# Nanobody variants against an MmcQ/YjbR family protein

The target was an MmcQ/YjbR family DNA-binding protein from Actinomycetes. Its site consisted mainly of two helical stretches and nearby loops, where acidic side chains lay among alanines and leucines.

Target sequence: MCEFPFREPITRAPDPASPSPQRASSCHSEDVATEDDVRRLALALPGVEERTAYGTPAFYAGGRIFLRLRDKPEALVAWCSDLGEREALLASDPDVFFTIDHYAGHASVLVRLERIGVDELAEVIEDAWRARAPQLS

Starting nanobody: EVQLLESGGGEVQPGGSLRLSCAASGFTVSDYPMHWYRQAPGKQREWVSTIQPSRRAIYAESVKGRFTISRDNAKNTLYLQMSSLRAEDTAVYYCARNNPDEPDALVWGQGTLVTVKP

The predicted pose of the binder on its target:
């Protein structure tokens, strides 16, 4: 039985007339990801809650963080199952996946959202969720 | 208990092919990222390939296009199909998954030797 979500009712700034949305003027299949895509994809997964960690949005599954948006550097932190998975992602595309000294020895990678397509981001998010959500051990 | 048993190694000529197997017990292979590593004589163990639960397959640059990682969930077995083998592929090959008792560490099999002869 699912618990009620922890999310508070969404508090949106009243926005009586949004500025013109940035119109997608291109029909390219290579849509790069945004923070809104991270939120949409993460919150679609079972048991995910958005919270704030260290002043930026973070996403939790069953009380365990698996994603965090960072400002400095600007990137998505995604948790991995192990250091082998971390190594694999870092090797797969260094323009997209990177790390910094702060995360040395931790099973995580940083993702440059402007360099990753939305379909690939969805896979990364799902695998991070599987790494941290309560599951069969 | 998590156990991994590699097999399928042997001697092969340059340009040849081998398929390595990793029989797993104590867990379901599709639930975890599964890895292949290799260790050549006198060198550090190096990452070769990973398959994630989503079936996303990732390869080291040195093997990309020549090696294919896969799994058979019915047999609970991980595979590495190797083709266009080169002398520098000579190594002991290990399969691995995360160690449930020590986060960030891996559990390894005993390894299987692949020798590419001139």
């Amino acid at each position: 039985m699912c618990e009620f979500p922890f999310r508070e009712p969404i508090t949106r700034a009243p926005d009586p007339a949004s500025p013109s949305p940035q119109r997608a003027s291109s029909c390219h299949s290579e849509d790069v990801a945004t923070e809104d895509d991270v939120r949409r994809l993460a919150l679609a997964l079972p048991g995910v809650e958005e919270r704030t960690a260290y002043g930026t949005p973070a996403f939790y599954a069953g009380g365990r963080i698996f994603l965090r948006l960072r400002d400095k550097p600007e990137a998505l932190v995604a948790w991995c199952s192990d250091l082998g998975e971390r190594e694999a992602l870092l090797a797969s595309d260094p323009d997209v996946f990177f790390t910094i000294d702060h995360y040395a020895g931790h099973a995580s990678v940083l993702v440059r959202l402007e360099r990753i397509g939305v379909d690939e981001l969805a896979e990364v998010i799902e695998d991070a969720w599987r790494a941290r959500a309560p599951q069969l051990s | 208990e998590v156990q991994l048993l590699e097999s399928g190694g042997g001697e092969v000529q340059p340009g040849g092919s081998l398929r390595l197997s990793c029989a797993a017990s104590g867990f379901t292979v599709s639930d975890y990222p599964m890895h292949w590593y290799r260790q050549a004589p006198g060198k550090q163990r190096e990452w070769v390939s990973t398959i994630q639960p989503s079936r996303r397959a990732i390869y080291a640059e040195s093997v990309k296009g020549r090696f294919t990682i896969s799994r058979d969930n019915a047999k609970n077995t991980l595979y590495l199909q190797m083709s266009s083998l080169r002398a520098e592929d000579t190594a002991v090959y290990y399969c691995a998954r995360n160690n449930p008792d020590e986060p960030d560490a891996l559990v390894w099999g005993q390894g299987t030797l692949v020798t590419v002869k001139p």

All structures and binding effects here were computed rather than measured, so they may be mistaken. Numbering runs sequentially along each chain and follows no antibody scheme. Every mutation was made in the nanobody, and each variant was compared with the working design, the best one up to that point.

## 1. Ser54Thr

Ser54, in CDR2, formed a hydrogen bond with target Asp127. Changing it to threonine was predicted to be neutral, and serine stayed. Threonine kept the bond and added contact with target Glu123 and Asp127, apparently to little advantage.

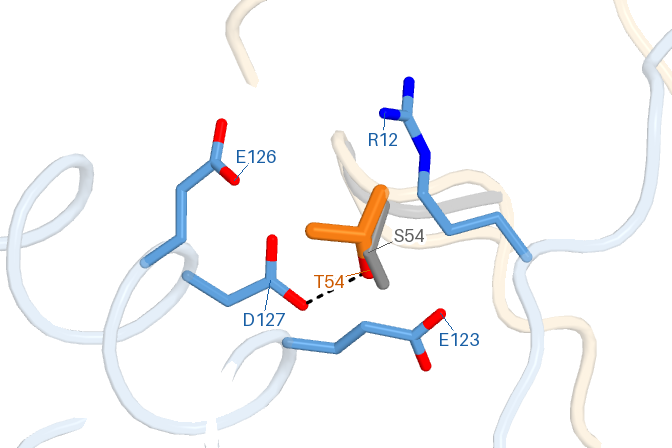
Ser54Thr near target Glu123 and Asp127, with the old binder laid onto the new pose (old side chain gray, new orange, target residues blue). Throughout, dashed lines are the polar contacts of just the one model drawn; the text follows the consensus of the predictions, so the two can differ.

## 2. Ile58Val

Ile58 of CDR2 rested against target Ala88, Leu89 and Ser92. The valine variant ranked far lower and was dropped. It had no reliable bound structure, but a side chain one carbon shorter may have fitted this helical surface less snugly.

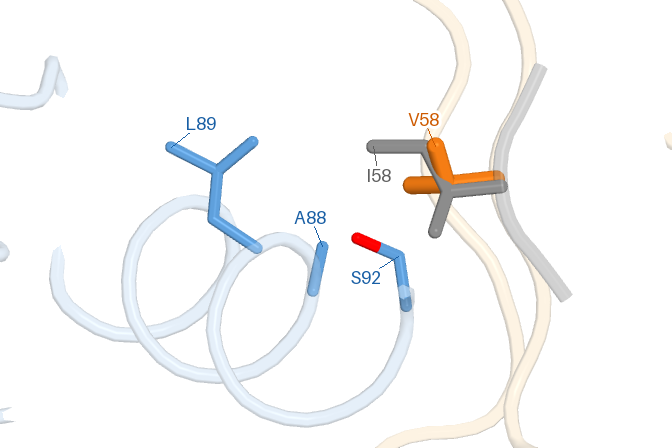
Ile58Val beside target Ala88, Leu89 and Ser92.

## 3. Gln52Arg

Gln52, also in CDR2, hydrogen-bonded to target Glu85 and Asp127. With arginine there, the nanobody was predicted to bind worse, so glutamine remained. The model could not place this variant with confidence, leaving no contacts to explain the result.

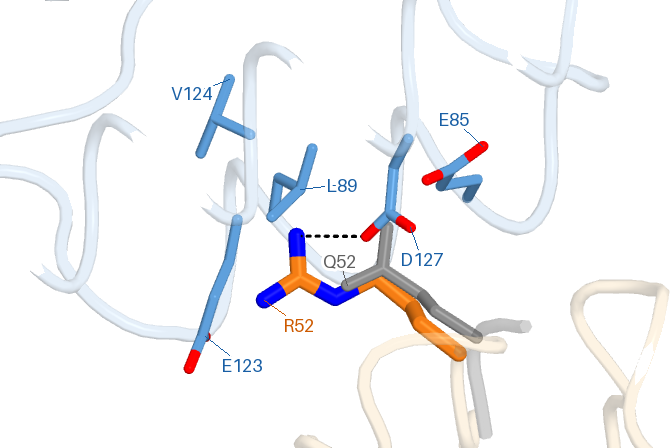
Gln52Arg among target Glu85, Leu89 and Asp127.

## 4. Asn98Arg

In CDR3, Asn98 lay against target Asp82. Arginine was predicted to be strongly beneficial, and this variant became the working design. Arg98 kept the Asp82 contact and hydrogen-bonded to the backbone of target Ala131. Its length and positive charge probably suited the acidic surroundings, despite the like charge of target Arg64 nearby.

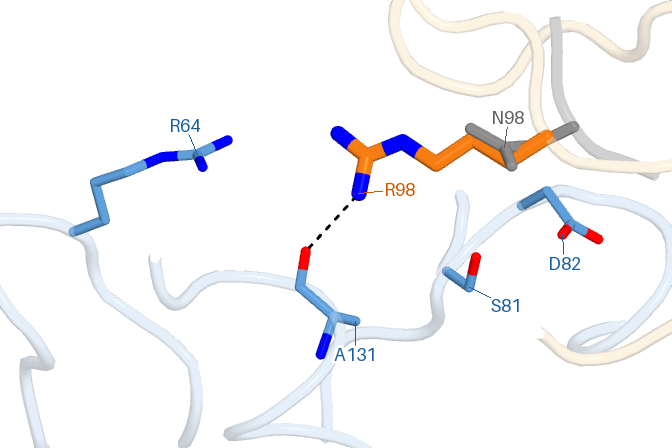
Asn98Arg with target Arg64, Ser81, Asp82 and Ala131.

## 5. Leu106Tyr

Leu106 of CDR3 also touched target Asp82. By the model, tyrosine made the nanobody much less likely to bind, and it was not kept. No dependable complex emerged; the site may have favored leucine's particular size and shape.

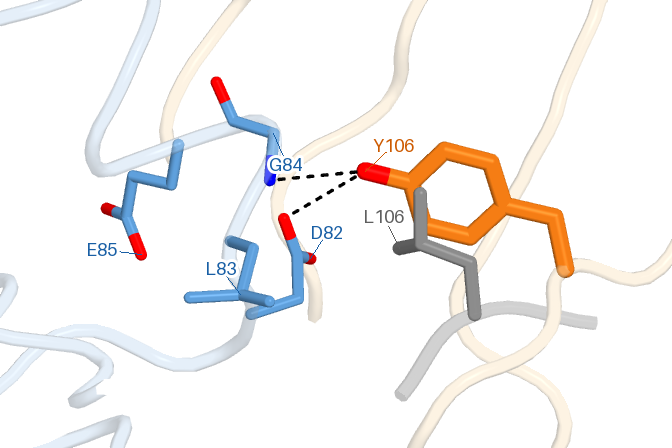
Leu106Tyr alongside target Asp82, Leu83, Gly84 and Glu85.

## 6. Leu106Ala

The same leucine, next to target Asp82, was shortened to alanine. This variant ranked far below the working design and was set aside. Its placement was uncertain too, but losses with both a larger and a smaller residue suggested a need for a close fit.

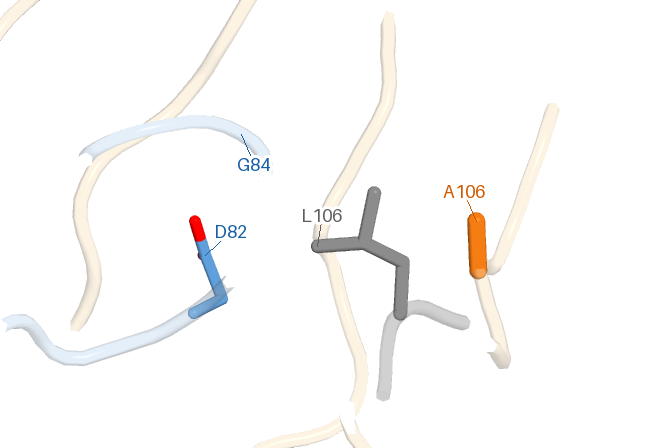
Leu106Ala near target Asp82 and Gly84.

## 7. Arg98Lys

Lysine replaced Arg98, which spanned target Asp82 and the Ala131 backbone. The two versions ranked about equally, and arginine stayed. Lys98, still near target Arg64, bonded to the backbone of target Ser81 instead. A long, positive side chain thus seemed more important than its exact partner.

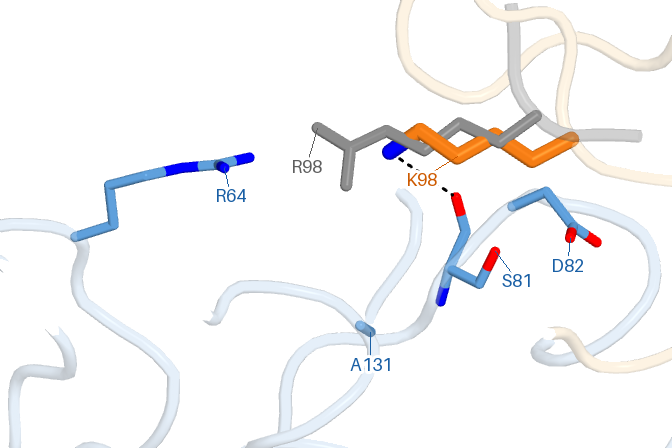
Arg98Lys with target Arg64, Ser81, Asp82 and Ala131.

## 8. Asp31Trp

Asp31 of CDR1 only grazed target Arg130. Tryptophan left predicted binding essentially unchanged and was not adopted. It made the same marginal contact, so this position was probably too peripheral for size or charge to count.

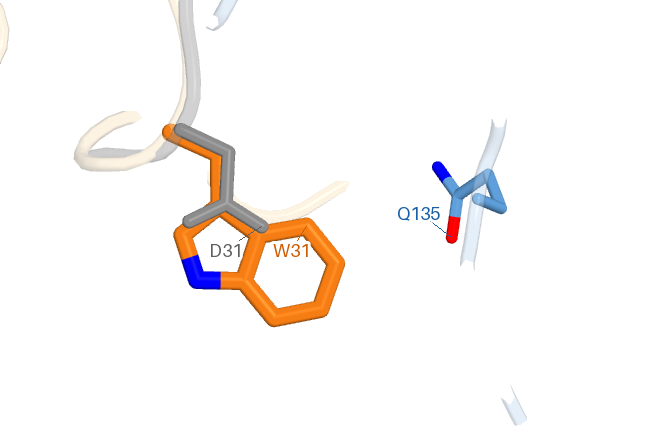
Asp31Trp shown with target Gln135.

## 9. Ile58Val

Valine was tried again, now in the Arg98 design, where Ile58 touched target Ala88 and Ser92. The mutation was predicted to be deleterious, and isoleucine remained. Valine reached both residues, but binder Pro33 lost contact with target Glu85, and binder Gln52 lost its hydrogen bond to target Asp127. The smaller side chain may have altered how the nanobody sat.

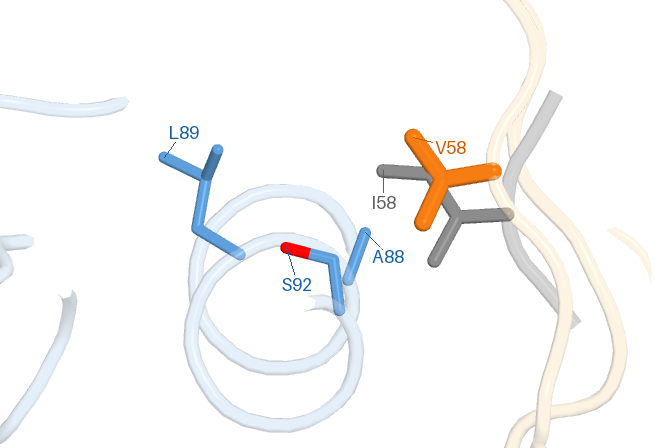
Ile58Val facing target Ala88, Leu89 and Ser92.

## 10. Arg98Gln

Arg98, with its contacts to target Asp82 and Ala131, was changed to glutamine. The variant was predicted to bind far worse and was discarded. No trustworthy structure resulted. Glutamine can donate hydrogen bonds but is shorter and uncharged, so it probably lacked what arginine and lysine shared.

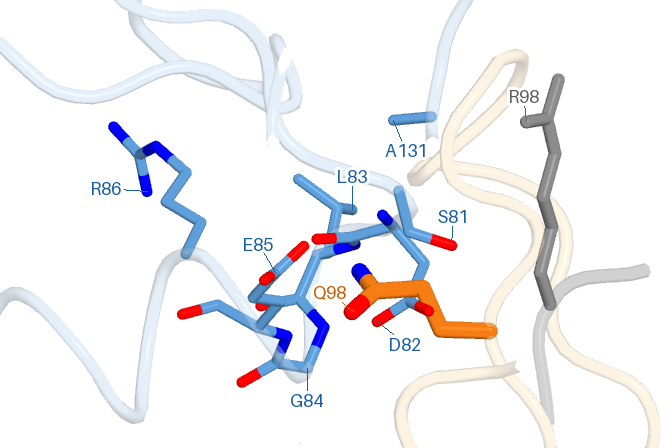
Arg98Gln, laid onto the earlier design's pose, near target Ser81, Asp82 and Ala131.

## 11. His35Tyr

His35 of CDR1 hydrogen-bonded to target Asp82 and lay against Gly84 and Glu85. Tyrosine ranked much lower, so histidine was retained. The binding geometry was unresolved; the larger ring may have been unable to sit so close to the helix and preserve the bond.

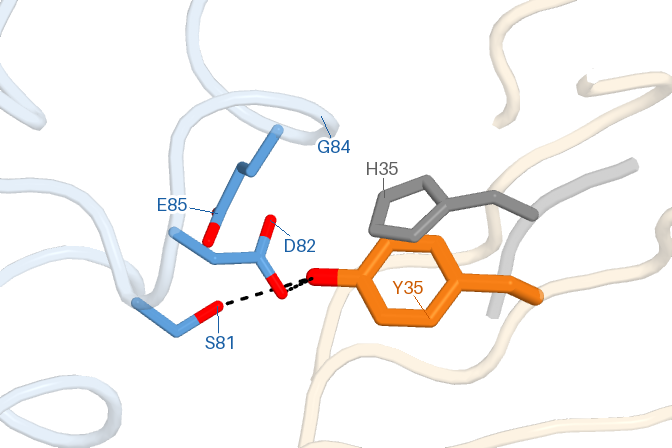
His35Tyr beside target Asp82, Gly84 and Glu85.

## 12. Thr50Met

Thr50 in CDR2 sat against target Ala88. The model judged the methionine variant far less likely to bind, and it was dropped. With no reliable complex to inspect, crowding of the helix by the longer side chain was only a plausible explanation.

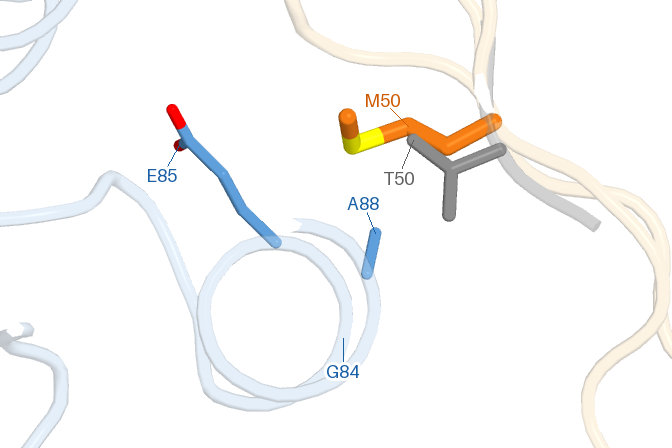
Thr50Met near target Gly84, Glu85 and Ala88.

## 13. Asp104Tyr

In the working design, Asp104 of CDR3 touched target Ala107. The tyrosine variant ranked higher and was carried forward. Tyr104 contacted target Leu83, His106 and Ala107, and its backbone hydrogen-bonded to that of Leu83. Binder Arg98 also gained contact with target Ser81. The ring's broader surface probably helped, as may the removal of a negative charge near an acidic site.

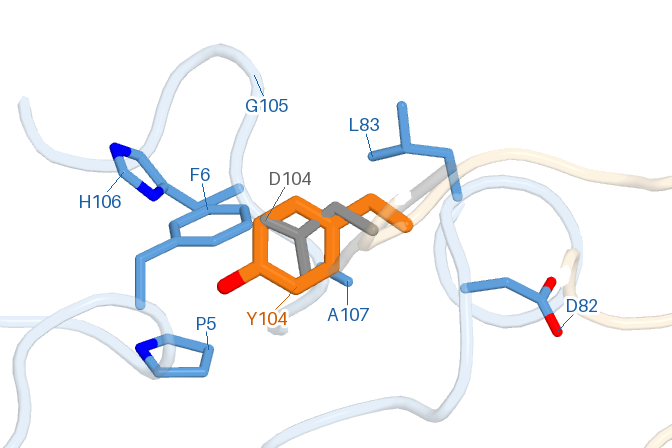
Asp104Tyr with target Leu83, His106 and Ala107.

## 14. Arg98Thr

Arg98 now touched target Ser81 and Asp82 while bonding to the Ala131 backbone. Threonine was predicted to be strongly deleterious and was not kept. It formed a hydrogen bond with Asp82 but no longer reached Ala131. That local bond apparently could not replace length and charge.

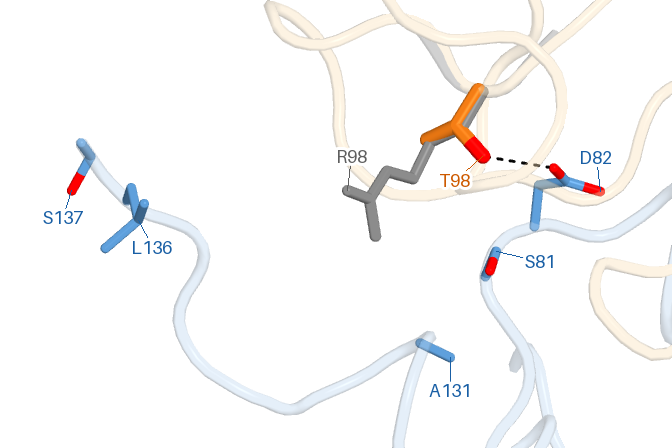
Arg98Thr with target Ser81, Asp82 and Ala131.

## 15. Gln52Arg

Gln52, still bonded to target Glu85 and Asp127, was again changed to arginine. This time the prediction was neutral, and glutamine stayed. Arg52 touched target Glu85 and Leu89 and formed a salt bridge with Asp127. Meanwhile, binder Arg56 switched its salt bridge from target Glu120 to Glu123 and lost contact with Phe97. Gains and losses may have cancelled. The contrast with variant 3 suggested that this mutation's effect depended on the rest of the interface.

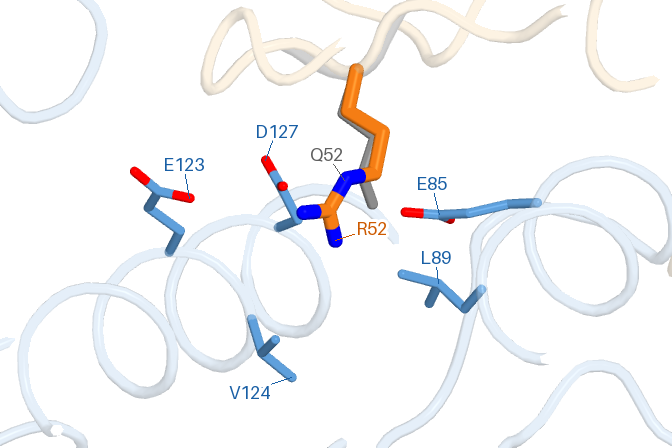
Gln52Arg among target Glu85, Leu89, Glu123 and Asp127.

## 16. Pro53Arg

Pro53 of CDR2 leaned on target Arg130. Predicted to bind better, the arginine variant became the working design. Arg53 kept that contact and added a salt bridge to target Asp127. Binder Gln52 lost its packing against Asp127, binder Ser54 its backbone hydrogen bond to that residue, and binder Tyr37 its hydrogen bond to target Glu87. The new charge pair probably outweighed these losses and any repulsion from Arg130.

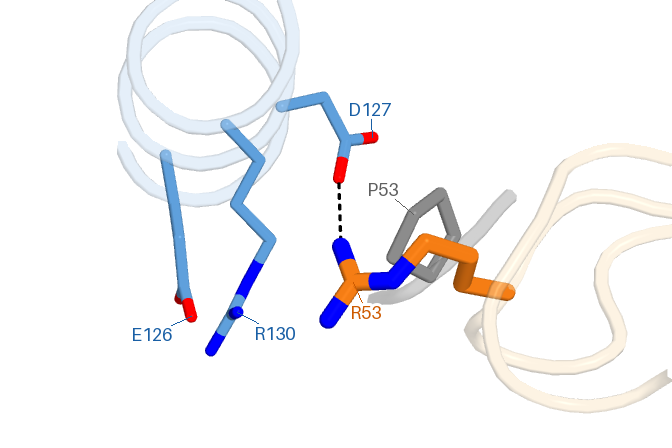
Pro53Arg beside target Glu126, Asp127 and Arg130.

## 17. Arg98Phe

Phenylalanine replaced Arg98, which lay against target Asp82 and Ala131 and bonded to the latter's backbone. The variant ranked far lower and was rejected. Phe98 touched target Ser81 and Asp82, with a backbone hydrogen bond to Asp82, but the Ala131 bond was gone, as was binder Tyr104's bond to target Leu83. Neither aromatic bulk nor a new salt bridge from binder Arg53 to target Glu126 seemed able to compensate.

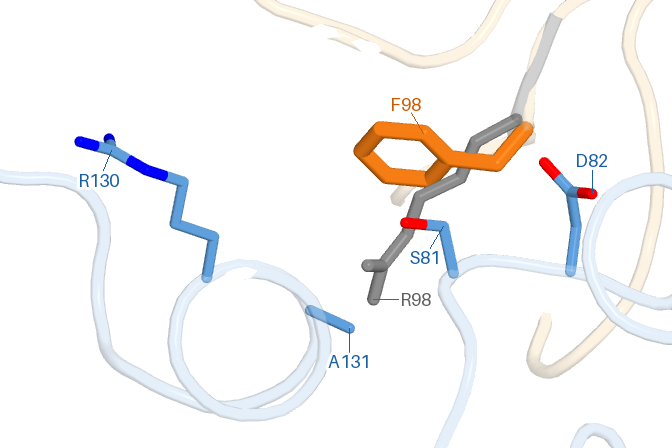
Arg98Phe with target Ser81, Asp82, Arg130 and Ala131.

## 18. Gln52Asn

Gln52 now hydrogen-bonded only to target Glu85. Asparagine was predicted to weaken binding and was not adopted. It made no consistent target contact, and binder Pro33 lost touch with Glu85, although binder Arg98 regained target Ser81. The same amide on a shorter side chain probably could not reach its partner.

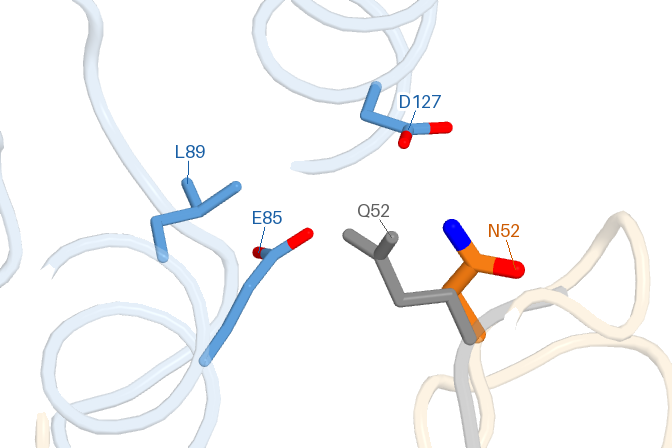
Gln52Asn near target Glu85, Leu89 and Asp127.

## The best design and what the target favored

The best design carried Pro53Arg/Asn98Arg/Asp104Tyr. It was predicted to bind far better than the starting nanobody, and its interface was modelled with confidence.

Final sequence: EVQLLESGGGEVQPGGSLRLSCAASGFTVSDYPMHWYRQAPGKQREWVSTIQRSRRAIYAESVKGRFTISRDNAKNTLYLQMSSLRAEDTAVYYCARRNPDEPYALVWGQGTLVTVKP

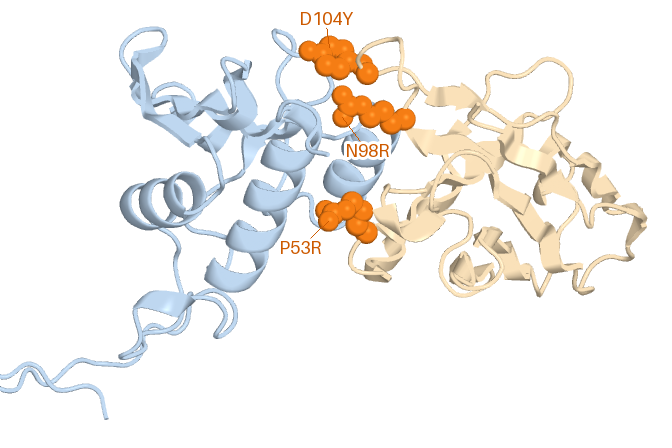
The final complex, with the target pale blue, the binder pale orange and the side chains of Pro53Arg/Asn98Arg/Asp104Tyr as orange spheres.

Above all, the predictions favored a long, positive side chain at binder position 98, arginine or lysine, able to reach the target backbone near Asp82. They also favored tyrosine at 104, against target Leu83 and the His106 loop, and arginine at 53, paired with target Asp127.

Around the target stretch from Asp82 to Ser92, fit appeared decisive. The predictions preferred the binder's hydrogen-bonding His35 and Gln52, compact Thr50, and aliphatic Ile58 and Leu106. Binder Pro33, Trp47 and Arg56 also made contacts but were never varied, while positions 31 and 54 each tolerated the one change tried.

By the model, the changes to avoid were uncharged residues at 98, added bulk at 35, 50 or 106, and shorter side chains at 52, 58 or 106. Positive charge helped on this acidic site only at particular positions: at 52, even a new salt bridge brought no predicted gain.